# A Nanobody Against the Methionine Loop of NrdH

A methionine projects from a surface loop of the glutaredoxin-like protein NrdH from Eubacteriales, offering a binder a flexible, nonpolar side chain to gather around. This loop and its surroundings were the target for a nanobody mutated in successive rounds, each starting from the best design so far, the incumbent. Nothing was measured experimentally; all structures and effects on binding were computed predictions.

Target sequence: MEKVIVYTSNSCTYCTAVKNYLKQNDVEFEERNVSKPEYRKELINLGFMSVPVLKIGDEVIKGFDINAINNSLGL

Starting nanobody: QVQLAESGGGLVQPGGSLRLSCSASGGLDSLDGVGWYRQAPGKQRELVASILLAWGPGTNYADSVKGRFTISRDNVEKRVYLEMNNLKPEDTAVYYCNAERYFLSYWGQGTQVTVSS

Here is the predicted structure of the unmutated complex.
Amino acid sequence: MEKVIVYTSNSCTYCTAVKNYLKQNDVEFEERNVSKPEYRKELINLGFMSVPVLKIGDEVIKGFDINAINNSLGL
Amino acid sequence: QVQLAESGGGLVQPGGSLRLSCSASGGLDSLDGVGWYRQAPGKQRELVASILLAWGPGTNYADSVKGRFTISRDNVEKRVYLEMNNLKPEDTAVYYCNAERYFLSYWGQGTQVTVSS
């Protein structure tokens, strides 16, 4: 299983939905909240200005895209 | 629906400066970020600079403009600026403001920047 990173922010409904979905499917992930400057820098350098963003190995998924998440994780 | 308005384009000699401005209907408070893109005739639209409007400071620049262009926001006037210095003929393009809210993109109509003798 590839390492799963989730970029999030405070008070983000779709971020909560993504995290709950991963937990329900027993997927471990690292949360990187963009309230921290280093994670904000990672986000904009990846080419995004919105959260959530999932990084699964080398694959990057924008938003709470269930089909993309399932395809990437074999769910 | 967010509507964007650009201003500040024009004709300038090489080595000159221009300041582009972008405003959004309803202001900037609901936006996650703003980017400036440019498109020269016969070329694909390319990112020039971007700035996060949420969560704290964050900017990104294309390598071709680093050190010459500066993106910023004005919290009082609710505008995003692109300050362009040491302009070159290669910077000639239509410049577009792009705003984003939860991966939804909004685009302005563009402003022409022409760098020529």

In the starting model, the methionine, target Met49, lay against nanobody Leu52, Trp55 and Glu100. CDR2 also reached the target helix bearing Arg40 and Ile44, while CDR1 and CDR3 made hydrogen bonds to target Ser50. The nanobody had a Ser50 of its own, in CDR2.

## Round 1: Leu52Phe

Leu52Phe was predicted to be severely damaging. In CDR2, the leucine had rested against target Arg40, Ile44 and Met49, and phenylalanine kept these partners while adding Leu43. The contacts alone did not explain the loss, though a rigid ring may have fitted less comfortably than a branched chain.

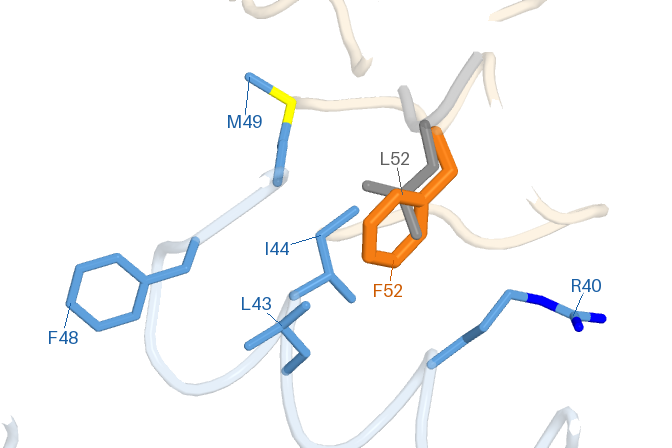
Leu52Phe near target Arg40, Leu43, Ile44 and Met49, with the old side chain gray, the new one orange and target residues blue. Throughout, dashed lines are the polar contacts of just the one model drawn; a bond that most other predictions lack is treated as absent in the text.

## Round 2: Ile51Val and Tyr102Trp

Together, Ile51Val and Tyr102Trp brought a predicted loss. CDR2 position 51 only grazed target Ile44 and Met49 with either side chain. In CDR3, Tyr102 had leaned on target Tyr14 and made a backbone hydrogen bond to target Ser50, whereas tryptophan merely brushed that serine. This was the likelier cause, although the mutations were not separated.

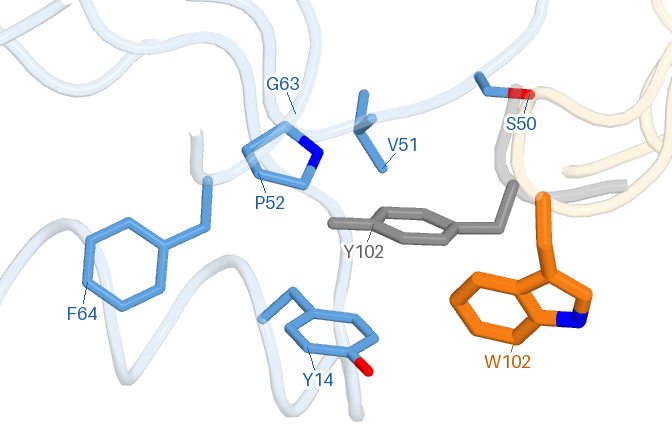
Tyr102Trp near target Tyr14, Ser50 and Val51.

## Round 3: Ile51Leu and Gly58Tyr

With Ile51Leu and Gly58Tyr, both in CDR2, the modelled interface deteriorated. Leu51 made no lasting contact, and position 58 exchanged a faint touch on target Ile44 for packing against Arg40. CDR3 gained contacts along the methionine loop, but nanobody Trp55 and Pro57 lost their backbone hydrogen bonds to Arg40, which may have mattered more.

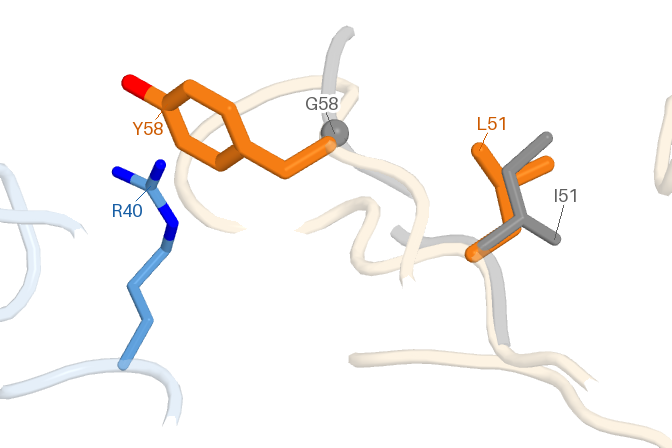
Gly58Tyr and Ile51Leu with target Arg40, the old binder laid onto the new pose.

## Round 4: Trp55Val and Glu100Phe

Trp55Val with Glu100Phe was predicted to be strongly deleterious, and the variant could not be placed reliably. The CDR2 tryptophan had spanned target Ser9, Val34, Arg40, Leu43 and Met49 through Val51, a surface that valine was probably too small to cover. In CDR3, phenylalanine could not reproduce the glutamate's hydrogen bond to target Ser50. Either change might have been responsible.

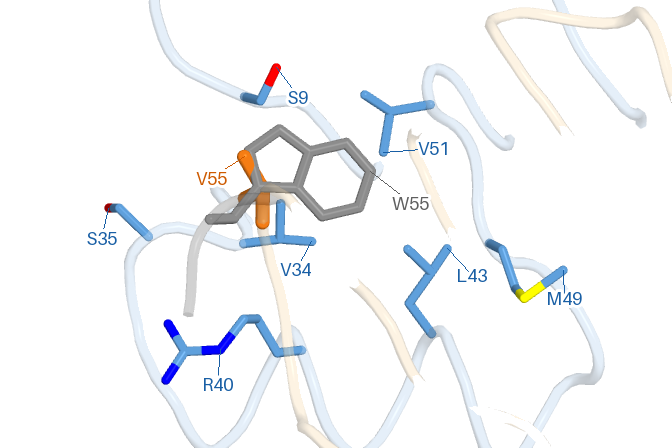
Trp55Val laid onto the earlier pose, among target Ser9, Val34, Arg40 and Met49.

## Round 5: Gly56Leu

Gly56Leu produced a large predicted loss. The CDR2 glycine had scarcely met target Arg40, and leucine settled against target Ser35 instead. Despite new CDR3 contacts, the flanking Trp55 and Pro57 lost their backbone hydrogen bonds to Arg40, and Trp55 its packing there. Glycine probably permitted a loop shape that leucine disfavored.

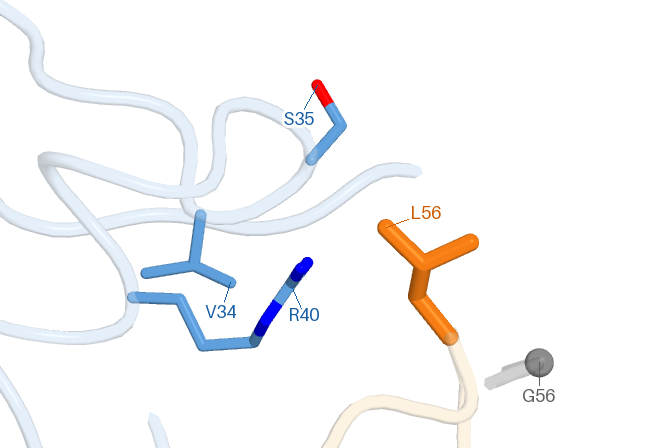
Gly56Leu near target Val34, Ser35 and Arg40, the old binder laid onto the new pose.

## Round 6: Gly33Trp

Under Gly33Trp, the modelled interface deteriorated sharply. This CDR1 glycine had sat just within reach of target Met49, and no dependable binding geometry emerged with tryptophan. There may have been no room for an indole beside the methionine.

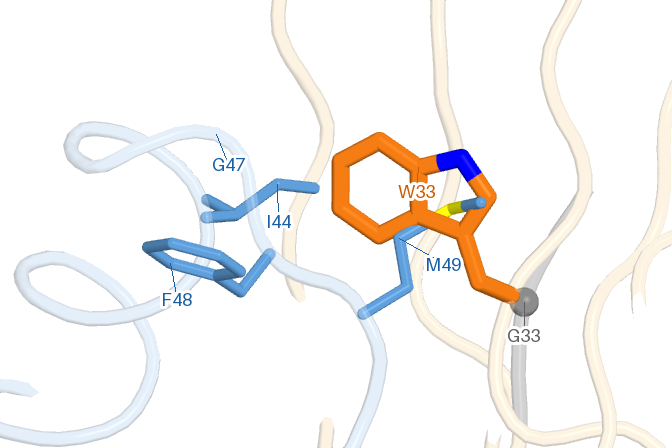
Gly33Trp laid onto the earlier pose, near target Ile44, Phe48 and Met49.

## Round 7: Ile51Pro and Pro57Ser

Ile51Pro and Pro57Ser were jointly predicted to be highly damaging, leaving the complex uncertain. Ile51 had lightly touched target Ile44 and Met49, while Pro57 had made a backbone hydrogen bond to target Arg40. Because proline restricts the backbone, adding one and removing another may have reshaped CDR2.

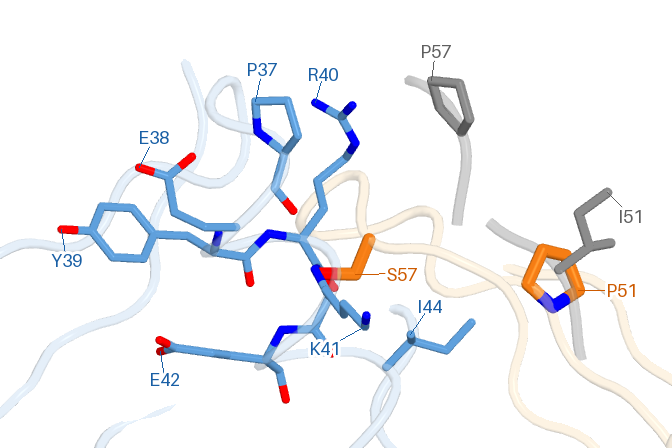
Ile51Pro and Pro57Ser laid onto the earlier pose, near target Pro37, Arg40 and Ile44.

## Round 8: Thr59Leu

Thr59Leu was predicted to be neutral, and the incumbent stayed. Both side chains only skimmed target Ile44, suggesting that this CDR2 position was too peripheral to profit from extra nonpolar surface.

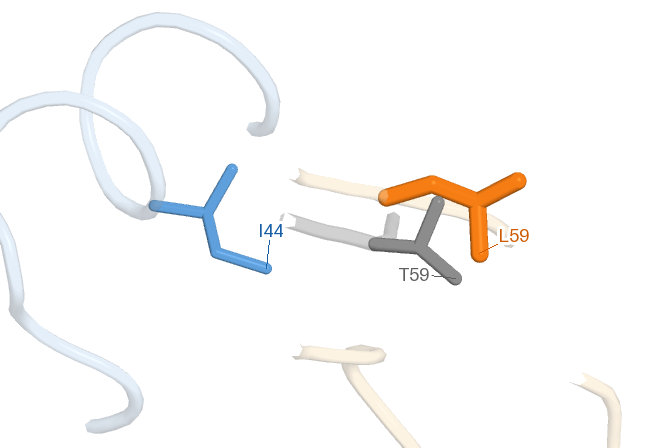
Thr59Leu beside target Ile44.

## Round 9: Ser50Val

The nanobody mutation Ser50Val was predicted to be tolerated, without a gain, and was not retained. The serine had made glancing contact with target Ile44 and Met49, while valine pressed against Met49. Framework Asn60 gained a hydrogen bond to target Asn45, but Trp55 lost its packing against target Arg40, so the effects may have cancelled.

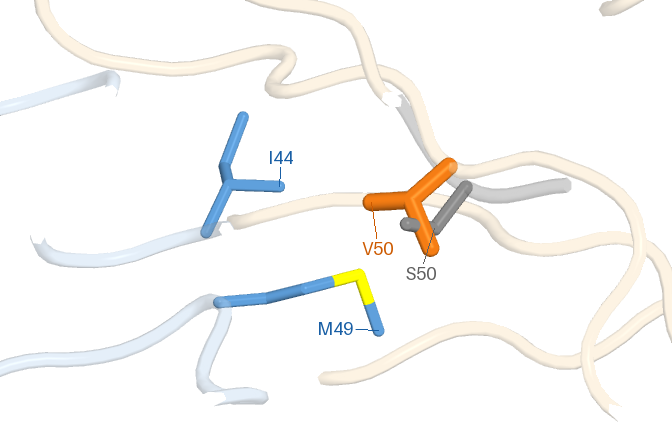
Nanobody Ser50Val beside target Ile44 and Met49.

## Round 10: Glu100Asp and Phe103Ile

Glu100Asp and Phe103Ile, both in CDR3, were predicted to be advantageous, and the variant became the incumbent. The shorter aspartate preserved the contact with target Met49 and the hydrogen bond to target Ser50, adding packing against that serine and a salt bridge to target Lys62. Ile103 moved to target Tyr14, giving up the phenylalanine's broad footprint on Ser50 through Val53, Lys62 and Gly63.

Elsewhere, nanobody Ser50 closed against Met49, and nanobody Asp32 lost its hydrogen bond to target Ser50. The new charge pair plausibly helped to offset the lost contacts, but neither mutation could be credited alone.

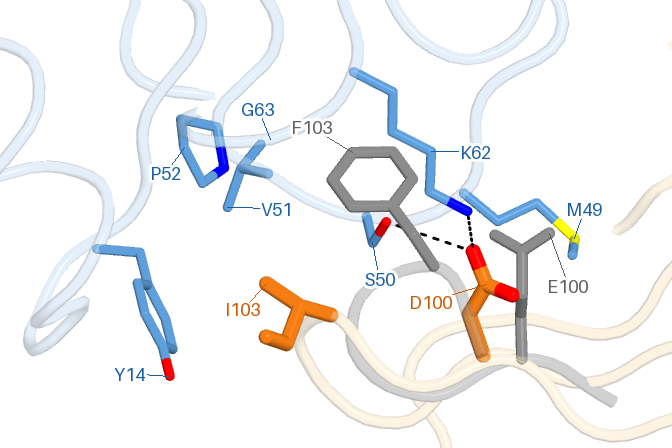
Glu100Asp and Phe103Ile among target Tyr14, Met49, Ser50 and Lys62.

## Round 11: Ile51Val and Leu52Asn

Combining Ile51Val with Leu52Asn gave a steep predicted loss and no trustworthy placement. Position 51 had been marginal to the interface, but Leu52 had nestled against target Arg40, Ile44 and Met49. A polar amide probably suited that largely nonpolar patch poorly, although the valine may have contributed.

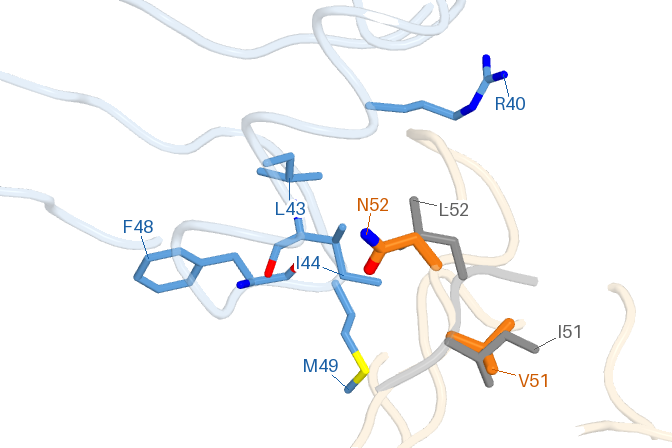
Leu52Asn and Ile51Val laid onto the earlier pose, near target Arg40, Ile44 and Met49.

## Round 12: Leu52Tyr and Tyr102Leu

Leu52Tyr paired with Tyr102Leu was predicted to be severely deleterious, and the new contacts could not be assigned reliably. In this incumbent, Tyr102 only brushed target Ser50, whereas Leu52 still bridged the target's helix and Met49. The echo of Leu52Phe suggested, without proving, that an aromatic ring fitted badly at position 52.

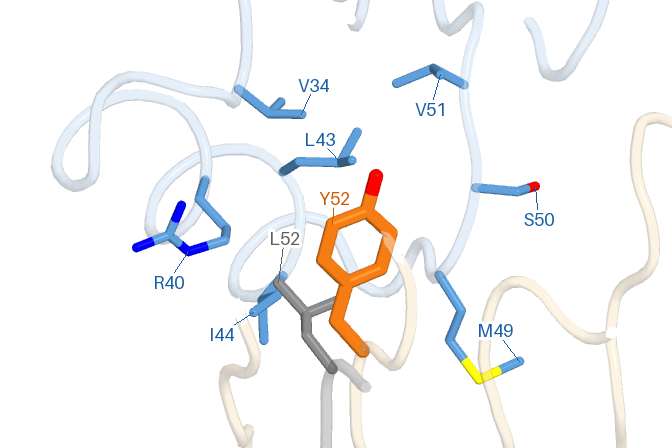
Leu52Tyr among target Arg40, Leu43, Ile44 and Met49.

## Round 13: Gly33Lys

Gly33Lys was predicted to be very damaging. The glycine's slight contact with target Met49 gave way to a complex with no settled arrangement. Even a flexible chain apparently could not be accommodated, whether because of its size or its charge.

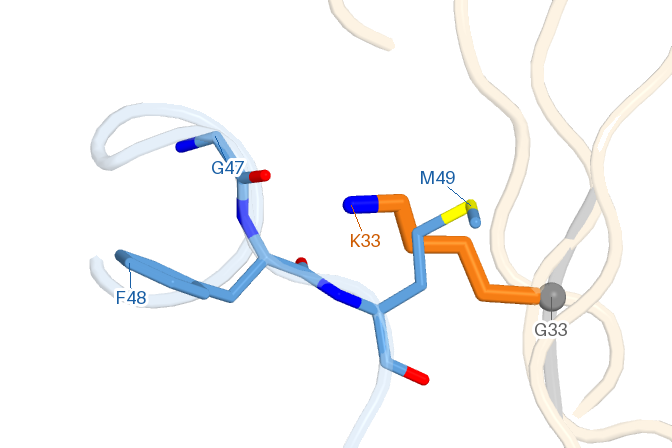
Gly33Lys laid onto the earlier pose, near target Gly47, Phe48 and Met49.

## Round 14: Gly33Ile

Gly33Ile led to a large predicted loss, with the nanobody's position left in doubt. Isoleucine would ordinarily be a good chemical partner for target Met49. The result therefore pointed to a need for glycine's smallness or backbone freedom, regardless of polarity.

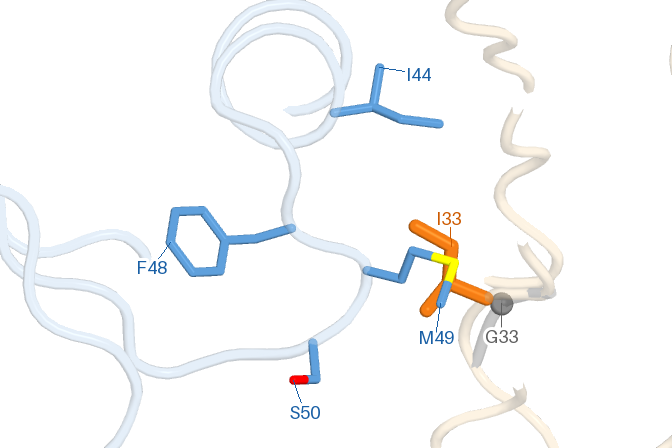
Gly33Ile laid onto the earlier pose, near target Ile44, Met49 and Ser50.

## Round 15: Gly33Asp and Ser105Lys

After Gly33Asp and Ser105Lys, the modelled interface deteriorated greatly and lacked a credible geometry. Ser105 in CDR3 had lain at the fringe of target Lys62, where another lysine might be repelled. The earlier mutations of Gly33, however, suggested that adding a side chain beside target Met49 was explanation enough.

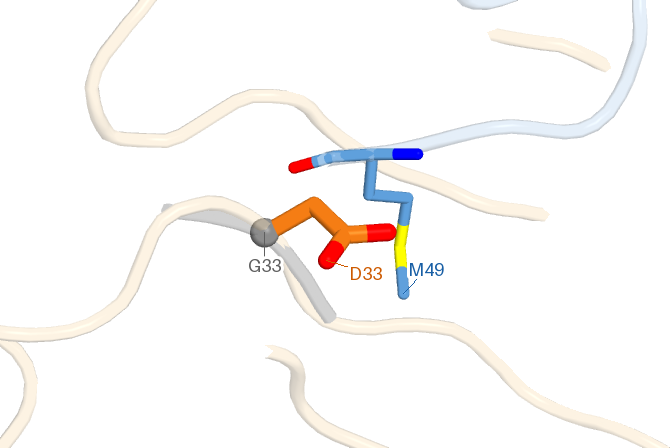
Gly33Asp laid onto the earlier pose, beside target Met49.

## Round 16: Tyr102Glu

Tyr102Glu was predicted to be beneficial and was carried forward. Where the tyrosine had only grazed target Ser50, glutamate restored the backbone hydrogen bond seen at this position in the starting design. No salt bridge appeared, so the benefit may have come from a better-seated CDR3 backbone.

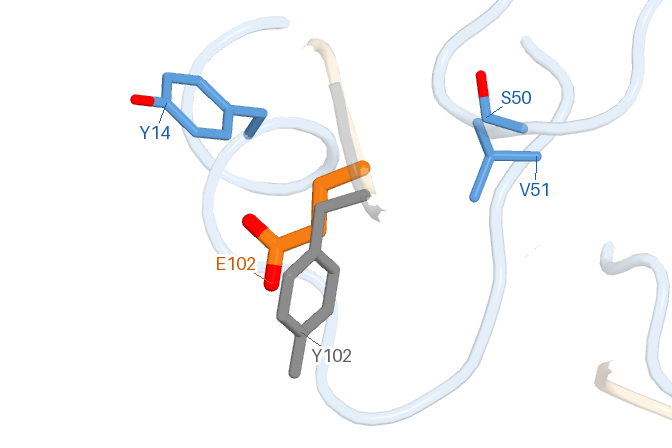
Tyr102Glu near target Tyr14, Ser50 and Val51.

## Round 17: Gly58Glu and Leu104Phe

With Gly58Glu and Leu104Phe, the modelled interface improved, and both entered the incumbent. Replacing a glycine that had hardly reached target Ile44, Glu58 lay along target Arg40 and formed a salt bridge with it. In CDR3, Phe104 lightly touched target Tyr14, where leucine had made no persistent contact.

Nanobody Trp55 gained packing against Arg40 and lost it against Met49, while Pro57 lost its backbone hydrogen bond to Arg40. Charge complementarity, which Tyr58 had lacked in round 3, was the likeliest source of the gain, though Glu58 was never tested alone.

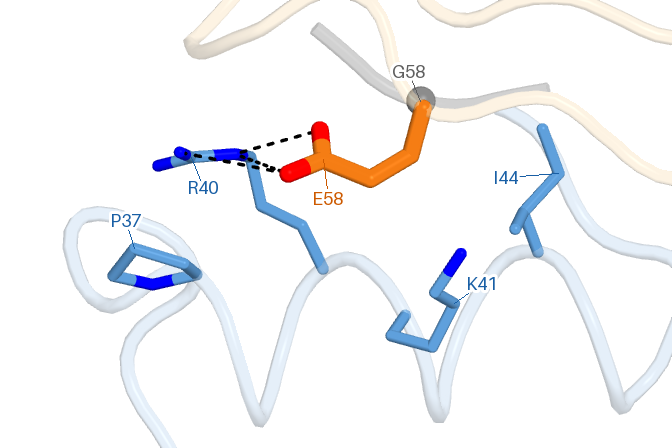
Gly58Glu near target Pro37, Arg40, Lys41 and Ile44.

## The resulting design

The best design combined Gly58Glu, Glu100Asp, Tyr102Glu, Phe103Ile and Leu104Phe. It represented a large predicted gain over the start, with a confidently modelled interface.

Final nanobody: QVQLAESGGGLVQPGGSLRLSCSASGGLDSLDGVGWYRQAPGKQRELVASILLAWGPETNYADSVKGRFTISRDNVEKRVYLEMNNLKPEDTAVYYCNADREIFSYWGQGTQVTVSS

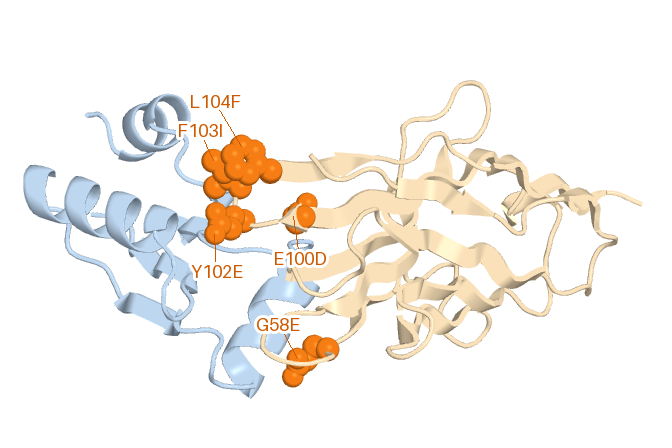
The final complex, with the target pale blue, the binder pale orange and side chains that differ from the start as orange spheres.

## What NrdH asked of a binder

The predictions favored a nonpolar core in CDR2: an aliphatic Leu52 against target Arg40, Ile44 and Met49, and a broad Trp55 reaching Ser9, Val34, Arg40, Ser50 and Val51. Nanobody Ser50 and Asn60 added contacts at target Ile44. Around this core, the favored designs paired acids with the target's bases, Glu58 with Arg40 and Asp100 with Lys62, although each arrived with a second mutation. Target Ser50 was hydrogen-bonded to Asp100 and, through a backbone bond, to Glu102, while Ile103 covered target Tyr14.

The predictions disfavored every replacement tried for Gly33, leucine in place of Gly56, and phenylalanine at position 52. Paired mutations also cautioned against tyrosine or asparagine at 52, a small residue at 55, and rearranged prolines in CDR2. Extra bulk was a poor guide to predicted binding, which fared best when the close fit around the methionine was preserved and polar partners were matched at its edges.